Scientist: This site on the ChrR cupin-like domain-containing protein from Opisthokonta has no charged side chains, only greasy isoleucines, prolines and valine mixed with serines, threonines and a tyrosine. How does a nanobody cover the nonpolar parts while satisfying the polar ones?

The target sequence is: MSFGLKQFEFHNPVGWRQISPGIEELTLNDDGNGRRTVLQKYAPGASTSIVHEHTYFEEVYLAEGSLTDITLNQTWQKGAYAFRHPGMKHGPYISVNGCVMFVVSTPSSN

The starting nanobody is: EVQLVESGGGLVQAGGSLRLSCVASGIITDSNAMAWYRQPPGNERDWVATIYRSTLYYADSVKGRFTVSRDNAKNTLYLQMNSLEPEDTATYYCWDNDNKIWGQGTLVTVSS

Colleague: The structures and binding effects here are all inferred by computation, not observed. Numbering is sequential along each chain and follows no antibody scheme.

In the starting model, the binder's framework Trp47 lies against the target's Pro44, Gly45, Ile94 and Val96. Its CDR2 covers the target's strands and loops around Ile70 and Ile94. Its CDR3 hydrogen-bonds along target residues Ser47 to Ser49, while binder Trp95 and Trp102 meet the target's Pro21. Each candidate is compared with the baseline, the best design so far.

Scientist: Take T55I. The binder's Thr55, in CDR2, only grazes the target's Asn73.

Colleague: Predicted binding is weaker, so the baseline stays. The candidate has no reliable pose, and such a faint original contact does little to explain the loss.

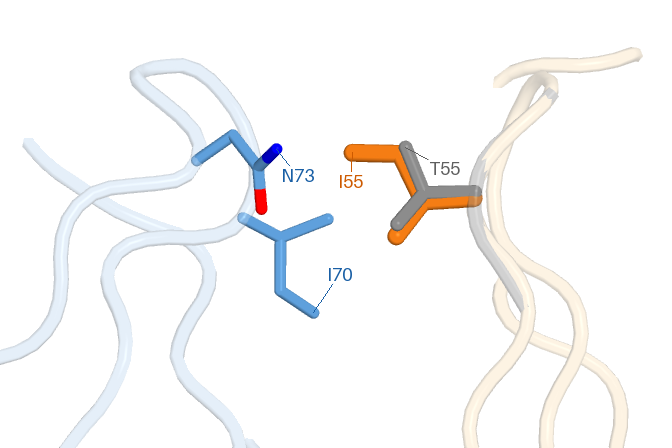
T55I laid onto the baseline pose near Ile70 and Asn73, with the old side chain gray, the new one orange and target residues blue. These views use one predicted model apiece and draw its polar contacts as dashes; a bond that most other predictions lack is treated as absent in the text.

Scientist: What about D98R? Asp98, in CDR3, hydrogen-bonds to the target's Ser49.

Colleague: It ranks about level and is not kept. Arginine merely brushes the target's Ser49 and Ile50. Binder Asn97 gains packing against Ser49, while binder Tyr57 loses touch with the target's Thr68. Since even reversing the charge is tolerated, the aspartate's bond probably contributes little.

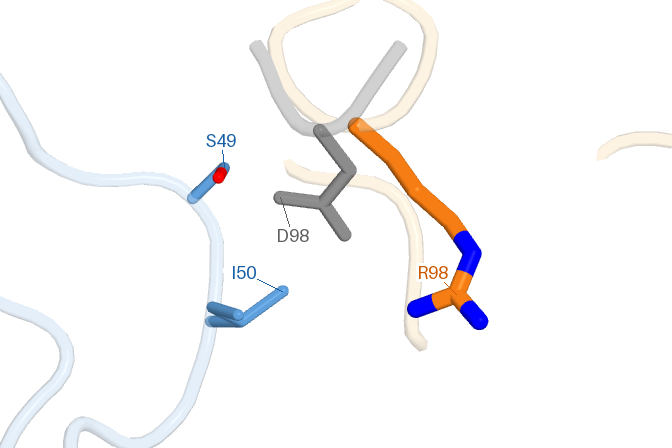
D98R beside the target's Ser49 and Ile50.

Scientist: And Y57K? Tyr57, in CDR2, rests on the target's Thr68, Ile70, Ile94 and Val96.

Colleague: The calculation disfavors it, and no dependable pose emerges. Lysine probably covers this largely nonpolar patch poorly, and its charge has no partner there.

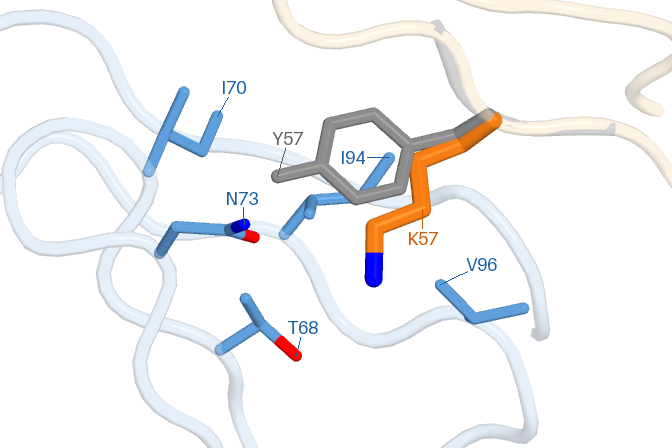
Y57K laid onto the baseline pose, with target Thr68, Ile70, Asn73, Ile94 and Val96.

Scientist: Y57F keeps the ring on that same patch but removes its hydroxyl. What happens?

Colleague: The modelled interface improves, and this becomes the baseline. Phe57 retains the target's Ile70, Ile94 and Val96, though Thr68 drops out. The hydroxyl made no hydrogen bond to the target, so removing it may spare the cost of stripping water from an unpaired polar group.

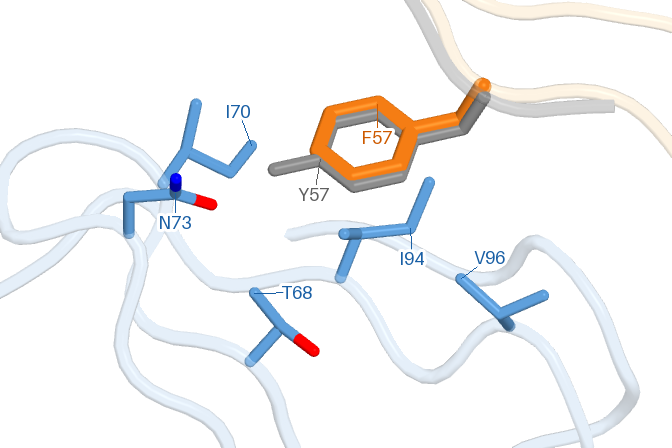
Y57F among the target's Thr68, Ile70, Asn73, Ile94 and Val96.

Scientist: How does W95H fare? Trp95, in CDR3, lies against the target's Pro21.

Colleague: It ranks lower. The nanobody adopts a different pose, in which histidine makes no lasting contact with the target. Proline rings sit well on broad aromatic faces, and the smaller, more polar imidazole may offer too little surface.

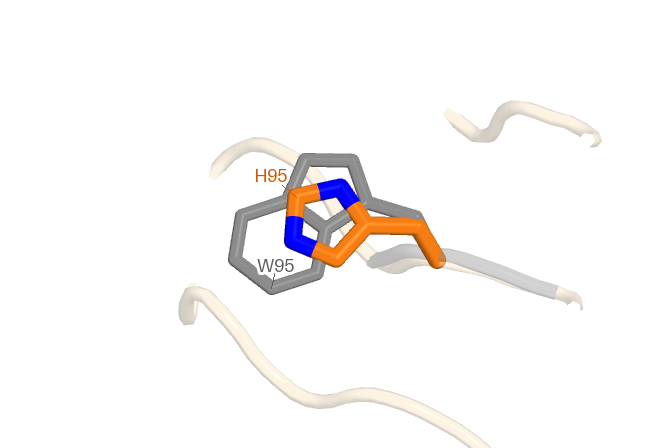
W95H, with the old binder laid onto the new pose and no target residue near enough to draw.

Scientist: T50S removes a methyl group from Thr50, a CDR2 residue in contact with the target's Ile94.

Colleague: That is predicted to diminish binding. The pose changes, leaving serine only skimming the target's Ile19, Ser20 and Pro21. The methyl plausibly helps seat the binder against Ile94.

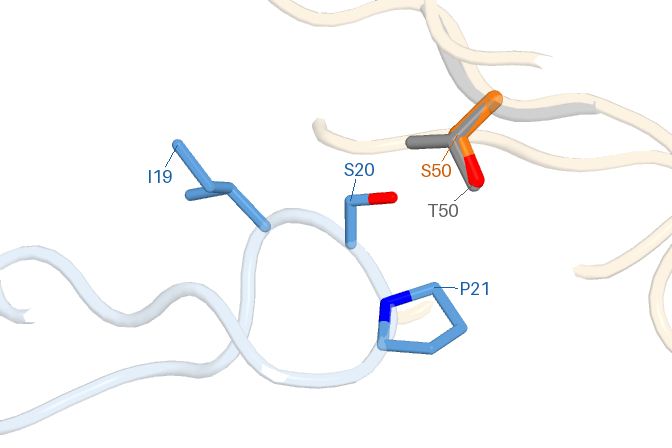
T50S, with the old binder laid onto the new pose, near target Ile19, Ser20 and Pro21.

Scientist: Consider N97D, in CDR3. In the baseline, Asn97 hydrogen-bonds to the backbone of the target's Thr48, and its own backbone bonds to the target's Ser49.

Colleague: Predicted binding is much weaker, with no trustworthy pose. Aspartate is nearly the same shape, but it cannot donate a side-chain hydrogen bond and it brings a negative charge up to the target's backbone. Either could account for the loss.

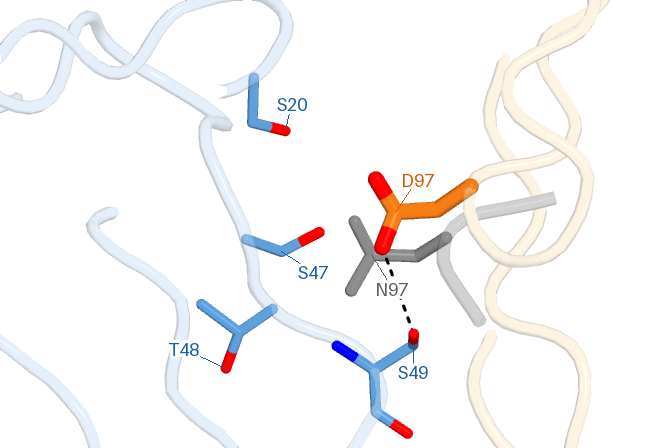
N97D with the target's Ser20, Ser47, Thr48 and Ser49.

Scientist: What does W95R do, putting arginine where tryptophan meets the target's Pro21?

Colleague: The modelled interface deteriorates sharply, and the binder finds no convincing placement. Arginine has a flat end, but it is charged and flexible, probably a poor substitute for a rigid ring against proline.

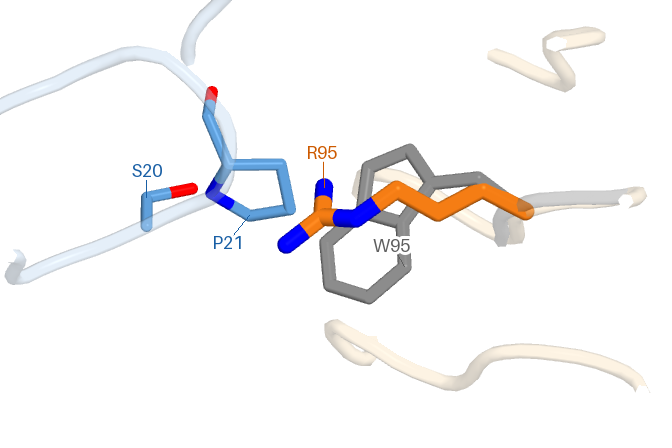
W95R laid onto the baseline pose beside target Ser20 and Pro21.

Scientist: D98E lengthens the acid that hydrogen-bonds to the target's Ser49.

Colleague: Predicted binding is essentially unchanged, and the baseline keeps aspartate. Glutamate only grazes Ser49. As with arginine, the bond disappears at no clear cost, which suggests a permissive position.

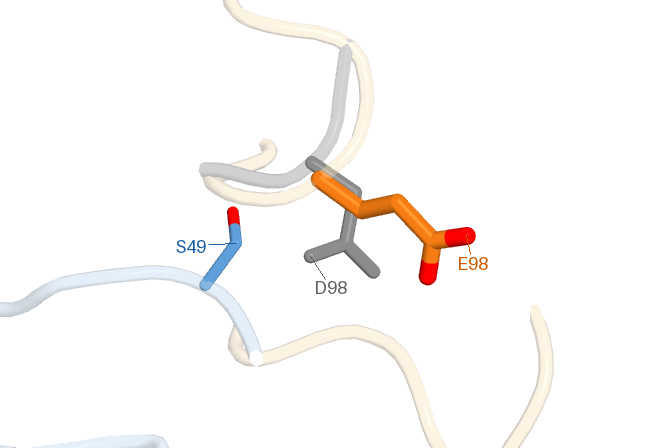
D98E beside the target's Ser49.

Scientist: And W95M, which offers the target's Pro21 a nonpolar chain in place of the tryptophan ring?

Colleague: It is strongly disfavored by the calculation and yields no reliable pose. Being greasy seems insufficient. Taken with histidine and arginine, this points to a need for tryptophan's large aromatic face, although that ring may also support the nanobody's own structure.

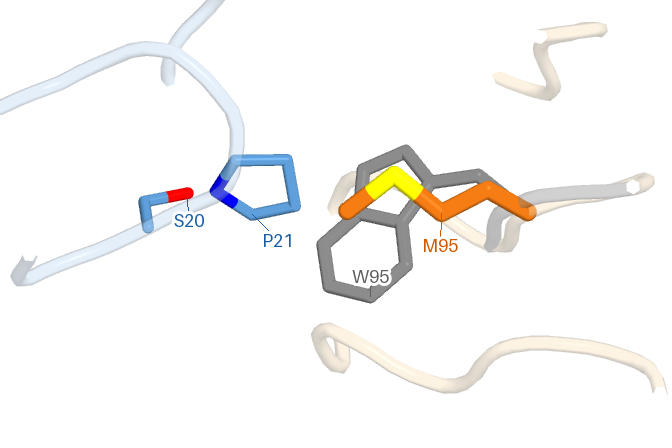
W95M laid onto the baseline pose near target Ser20 and Pro21.

Scientist: What of Y58L? Tyr58, in CDR2, makes only glancing contact with the target's Val96.

Colleague: The ranking hardly moves, so the edit is not carried forward. Leucine touches Val96 just as lightly, and the neighboring Phe57 picks up the target's Thr68. Position 58 appears too peripheral for this swap to matter.

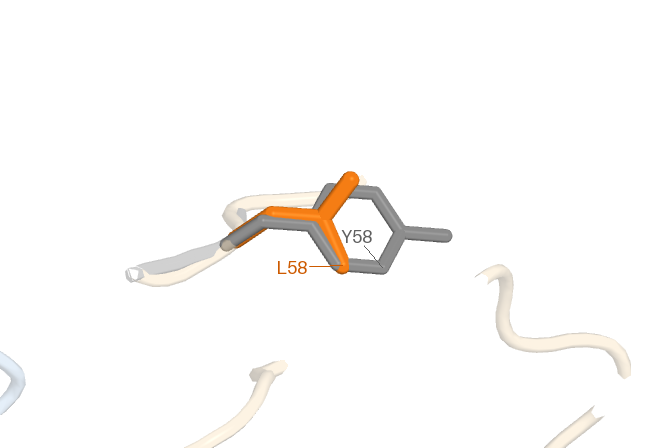
Y58L, with no target residue near enough to draw.

Scientist: N97E puts a longer, acidic side chain where Asn97 bonds with the target's Thr48 backbone and Ser49.

Colleague: This candidate ranks lower, though the drop is smaller than with aspartate, and its pose is uncertain. Both acids lose, consistent with a preference for a neutral hydrogen-bond donor. Glutamate's extra reach might let its charge escape toward water.

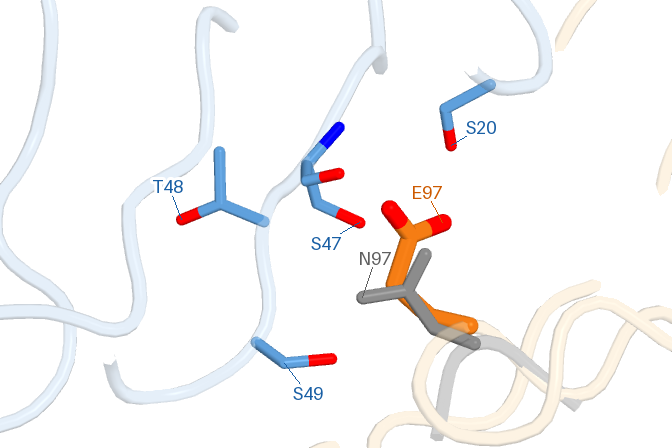
N97E laid onto the baseline pose, with target Ser20, Ser47, Thr48 and Ser49.

Scientist: How about Y52K? Tyr52, in CDR2, presses against the target's Ile70 and Pro92.

Colleague: It is predicted to diminish binding greatly, and no pose can be trusted. Lysine removes a broad ring and brings charge to nonpolar partners. This edit alone cannot tell us which matters more.

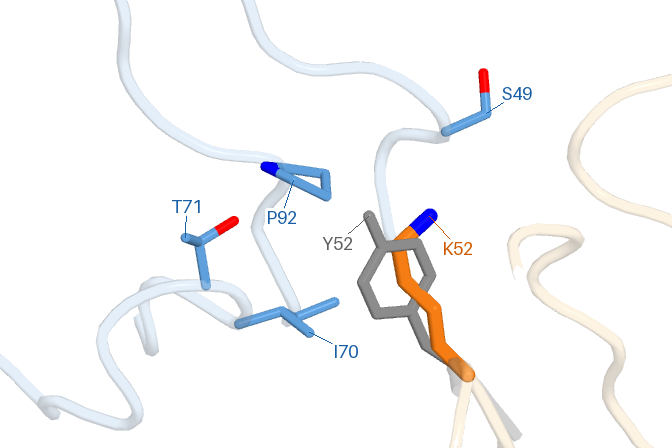
Y52K with the target's Ser49, Ile70, Thr71 and Pro92.

Scientist: F57D places aspartate where Phe57 covers the target's Ile70, Ile94 and Val96.

Colleague: The modelled interface deteriorates badly, leaving no dependable pose. A short carboxylate covers little of the patch and is costly to take out of water. Given the lysine result, this spot seems to reject charge of either sign.

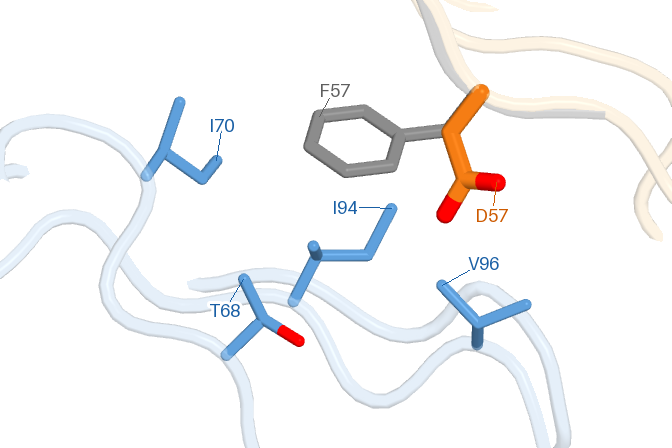
F57D laid onto the baseline pose over target Thr68, Ile70, Ile94 and Val96.

Scientist: And F57I, with a branched hydrocarbon replacing the ring over those same target residues?

Colleague: The calculation has no clear preference, so phenylalanine stays. Ile57 holds only the target's Ile70, but binder Thr55 gains a hydrogen bond to the Ile70 backbone, and binder Asn97 packs against the target's Ser47. Those gains may offset the reduced coverage. Nonpolar character seems to matter more here than aromaticity.

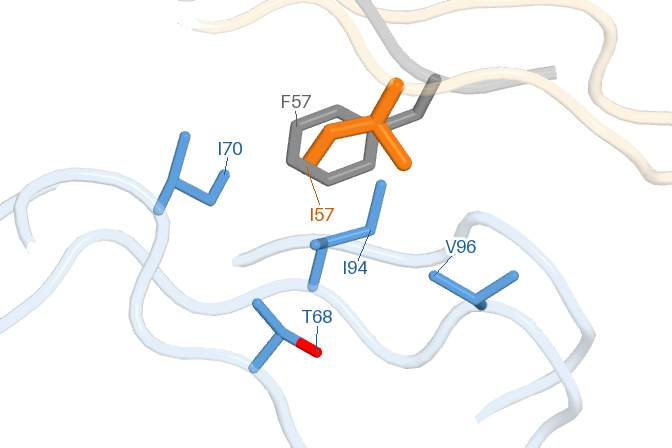
F57I with the target's Thr68, Ile70, Ile94 and Val96.

Scientist: What happens with A33L? Ala33, in CDR1, has no consistent contact with the target.

Colleague: Predicted binding is much stronger, and the baseline now carries A33L+Y57F. Leucine reaches the target's Ser47 and Pro92, and binder Asn97 gains a hydrogen bond to the target's Ser49. Leucine probably fills a gap that alanine leaves open, which may also steady CDR3.

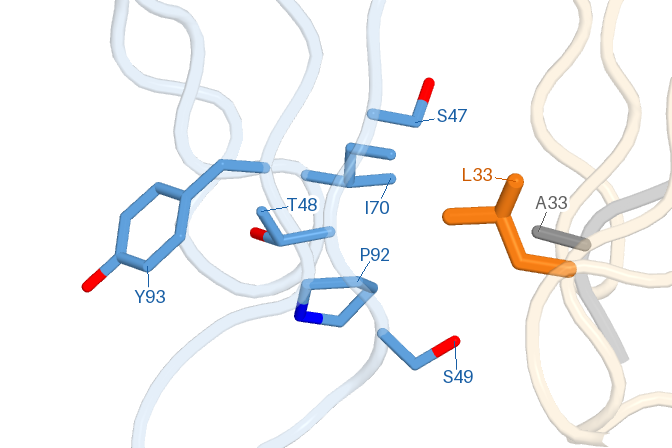
A33L with the target's Ser47, Thr48, Ser49, Ile70, Pro92 and Tyr93.

Scientist: L33Q puts an amide where Leu33 nestles against the target's Ser47 and Pro92.

Colleague: It ranks far lower. Glutamine does hydrogen-bond to the target's Ser47 and the backbone of Thr48, but the Pro92 packing goes, as does binder Asn97's side-chain bond to the target's Ser49. New hydrogen bonds largely replace ones already made with water, so they probably cannot repay the lost nonpolar contact.

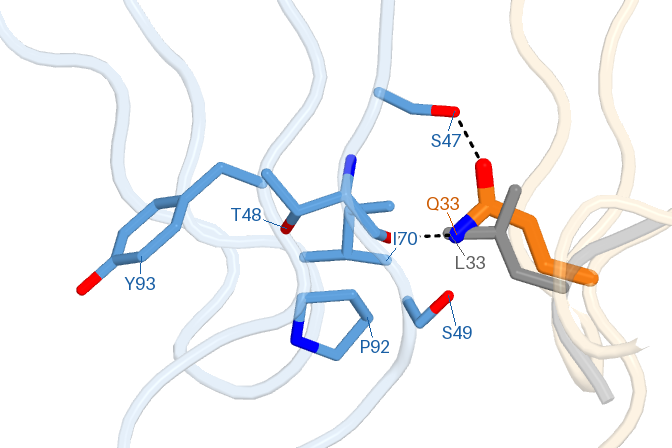
L33Q with the target's Ser47, Thr48, Ser49, Ile70, Pro92 and Tyr93.

Scientist: And L33Y, presenting an aromatic ring to the target's Ser47 and Pro92 in leucine's place?

Colleague: The calculation heavily disfavors it and gives no reliable pose. Tyrosine is probably too long and rigid for the space. Alanine seems too small here, glutamine too polar and tyrosine too bulky.

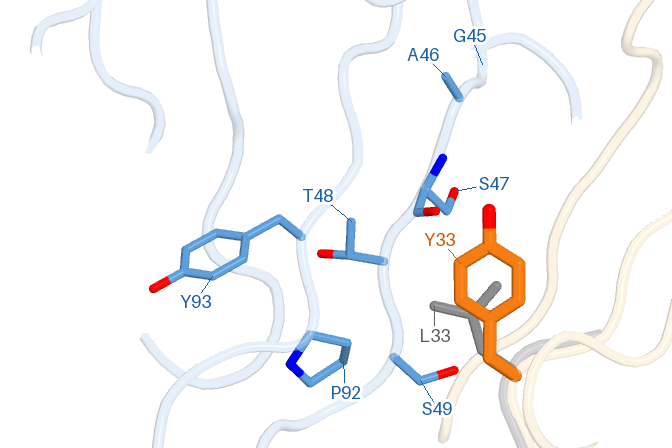
L33Y laid onto the baseline pose, with target Gly45, Ala46, Ser47, Thr48, Ser49, Pro92 and Tyr93.

Scientist: Which design comes out best overall?

Colleague: A33L+Y57F, which ranks far above the start and has a confidently predicted interface. Each edit earns its place separately, with A33L making the larger step. In this model, binder Phe57 also reaches the target's Thr68, Thr55 rests on the target's Ile70, and framework Tyr37 joins the contact with the target's Pro21.

Its sequence is: EVQLVESGGGLVQAGGSLRLSCVASGIITDSNLMAWYRQPPGNERDWVATIYRSTLFYADSVKGRFTVSRDNAKNTLYLQMNSLEPEDTATYYCWDNDNKIWGQGTLVTVSS

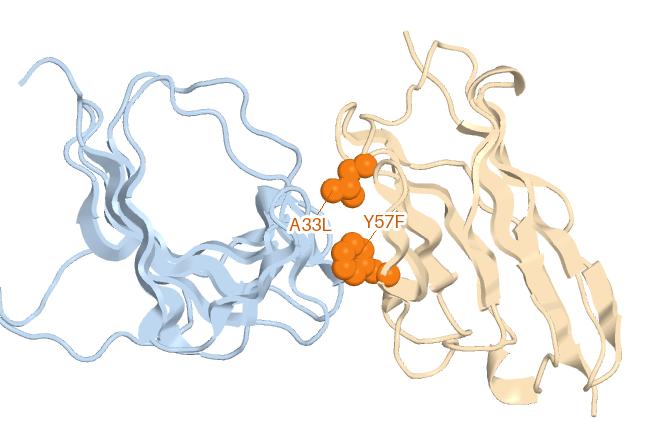
The whole final complex, with the target pale blue, the binder pale orange and the side chains that differ from the start as orange spheres.

Scientist: So what does this target want from a binder?

Colleague: The predictions favor close-fitting nonpolar coverage. That means a medium aliphatic side chain, leucine, at binder position 33 against the target's Ser47 and Pro92, and phenylalanine or isoleucine at 57 by the target's Ile70. They favor keeping binder Tyr52 on Ile70 and Pro92, Thr50 on Ile94, and Trp95 on Pro21, along with neutral Asn97 to hydrogen-bond near the target's Ser49. Framework Tyr37, Trp47 and Trp102 also make contact, but no edit tests them. Binder positions 58 and 98 tolerate the swaps tried, without predicted gain.

The calculations argue against charge at binder positions 52, 57, 95 and 97, against shrinking Thr50 or Trp95, and against isoleucine at 55. At 33, they disfavor both a bulky ring and trading snug packing for extra hydrogen bonds.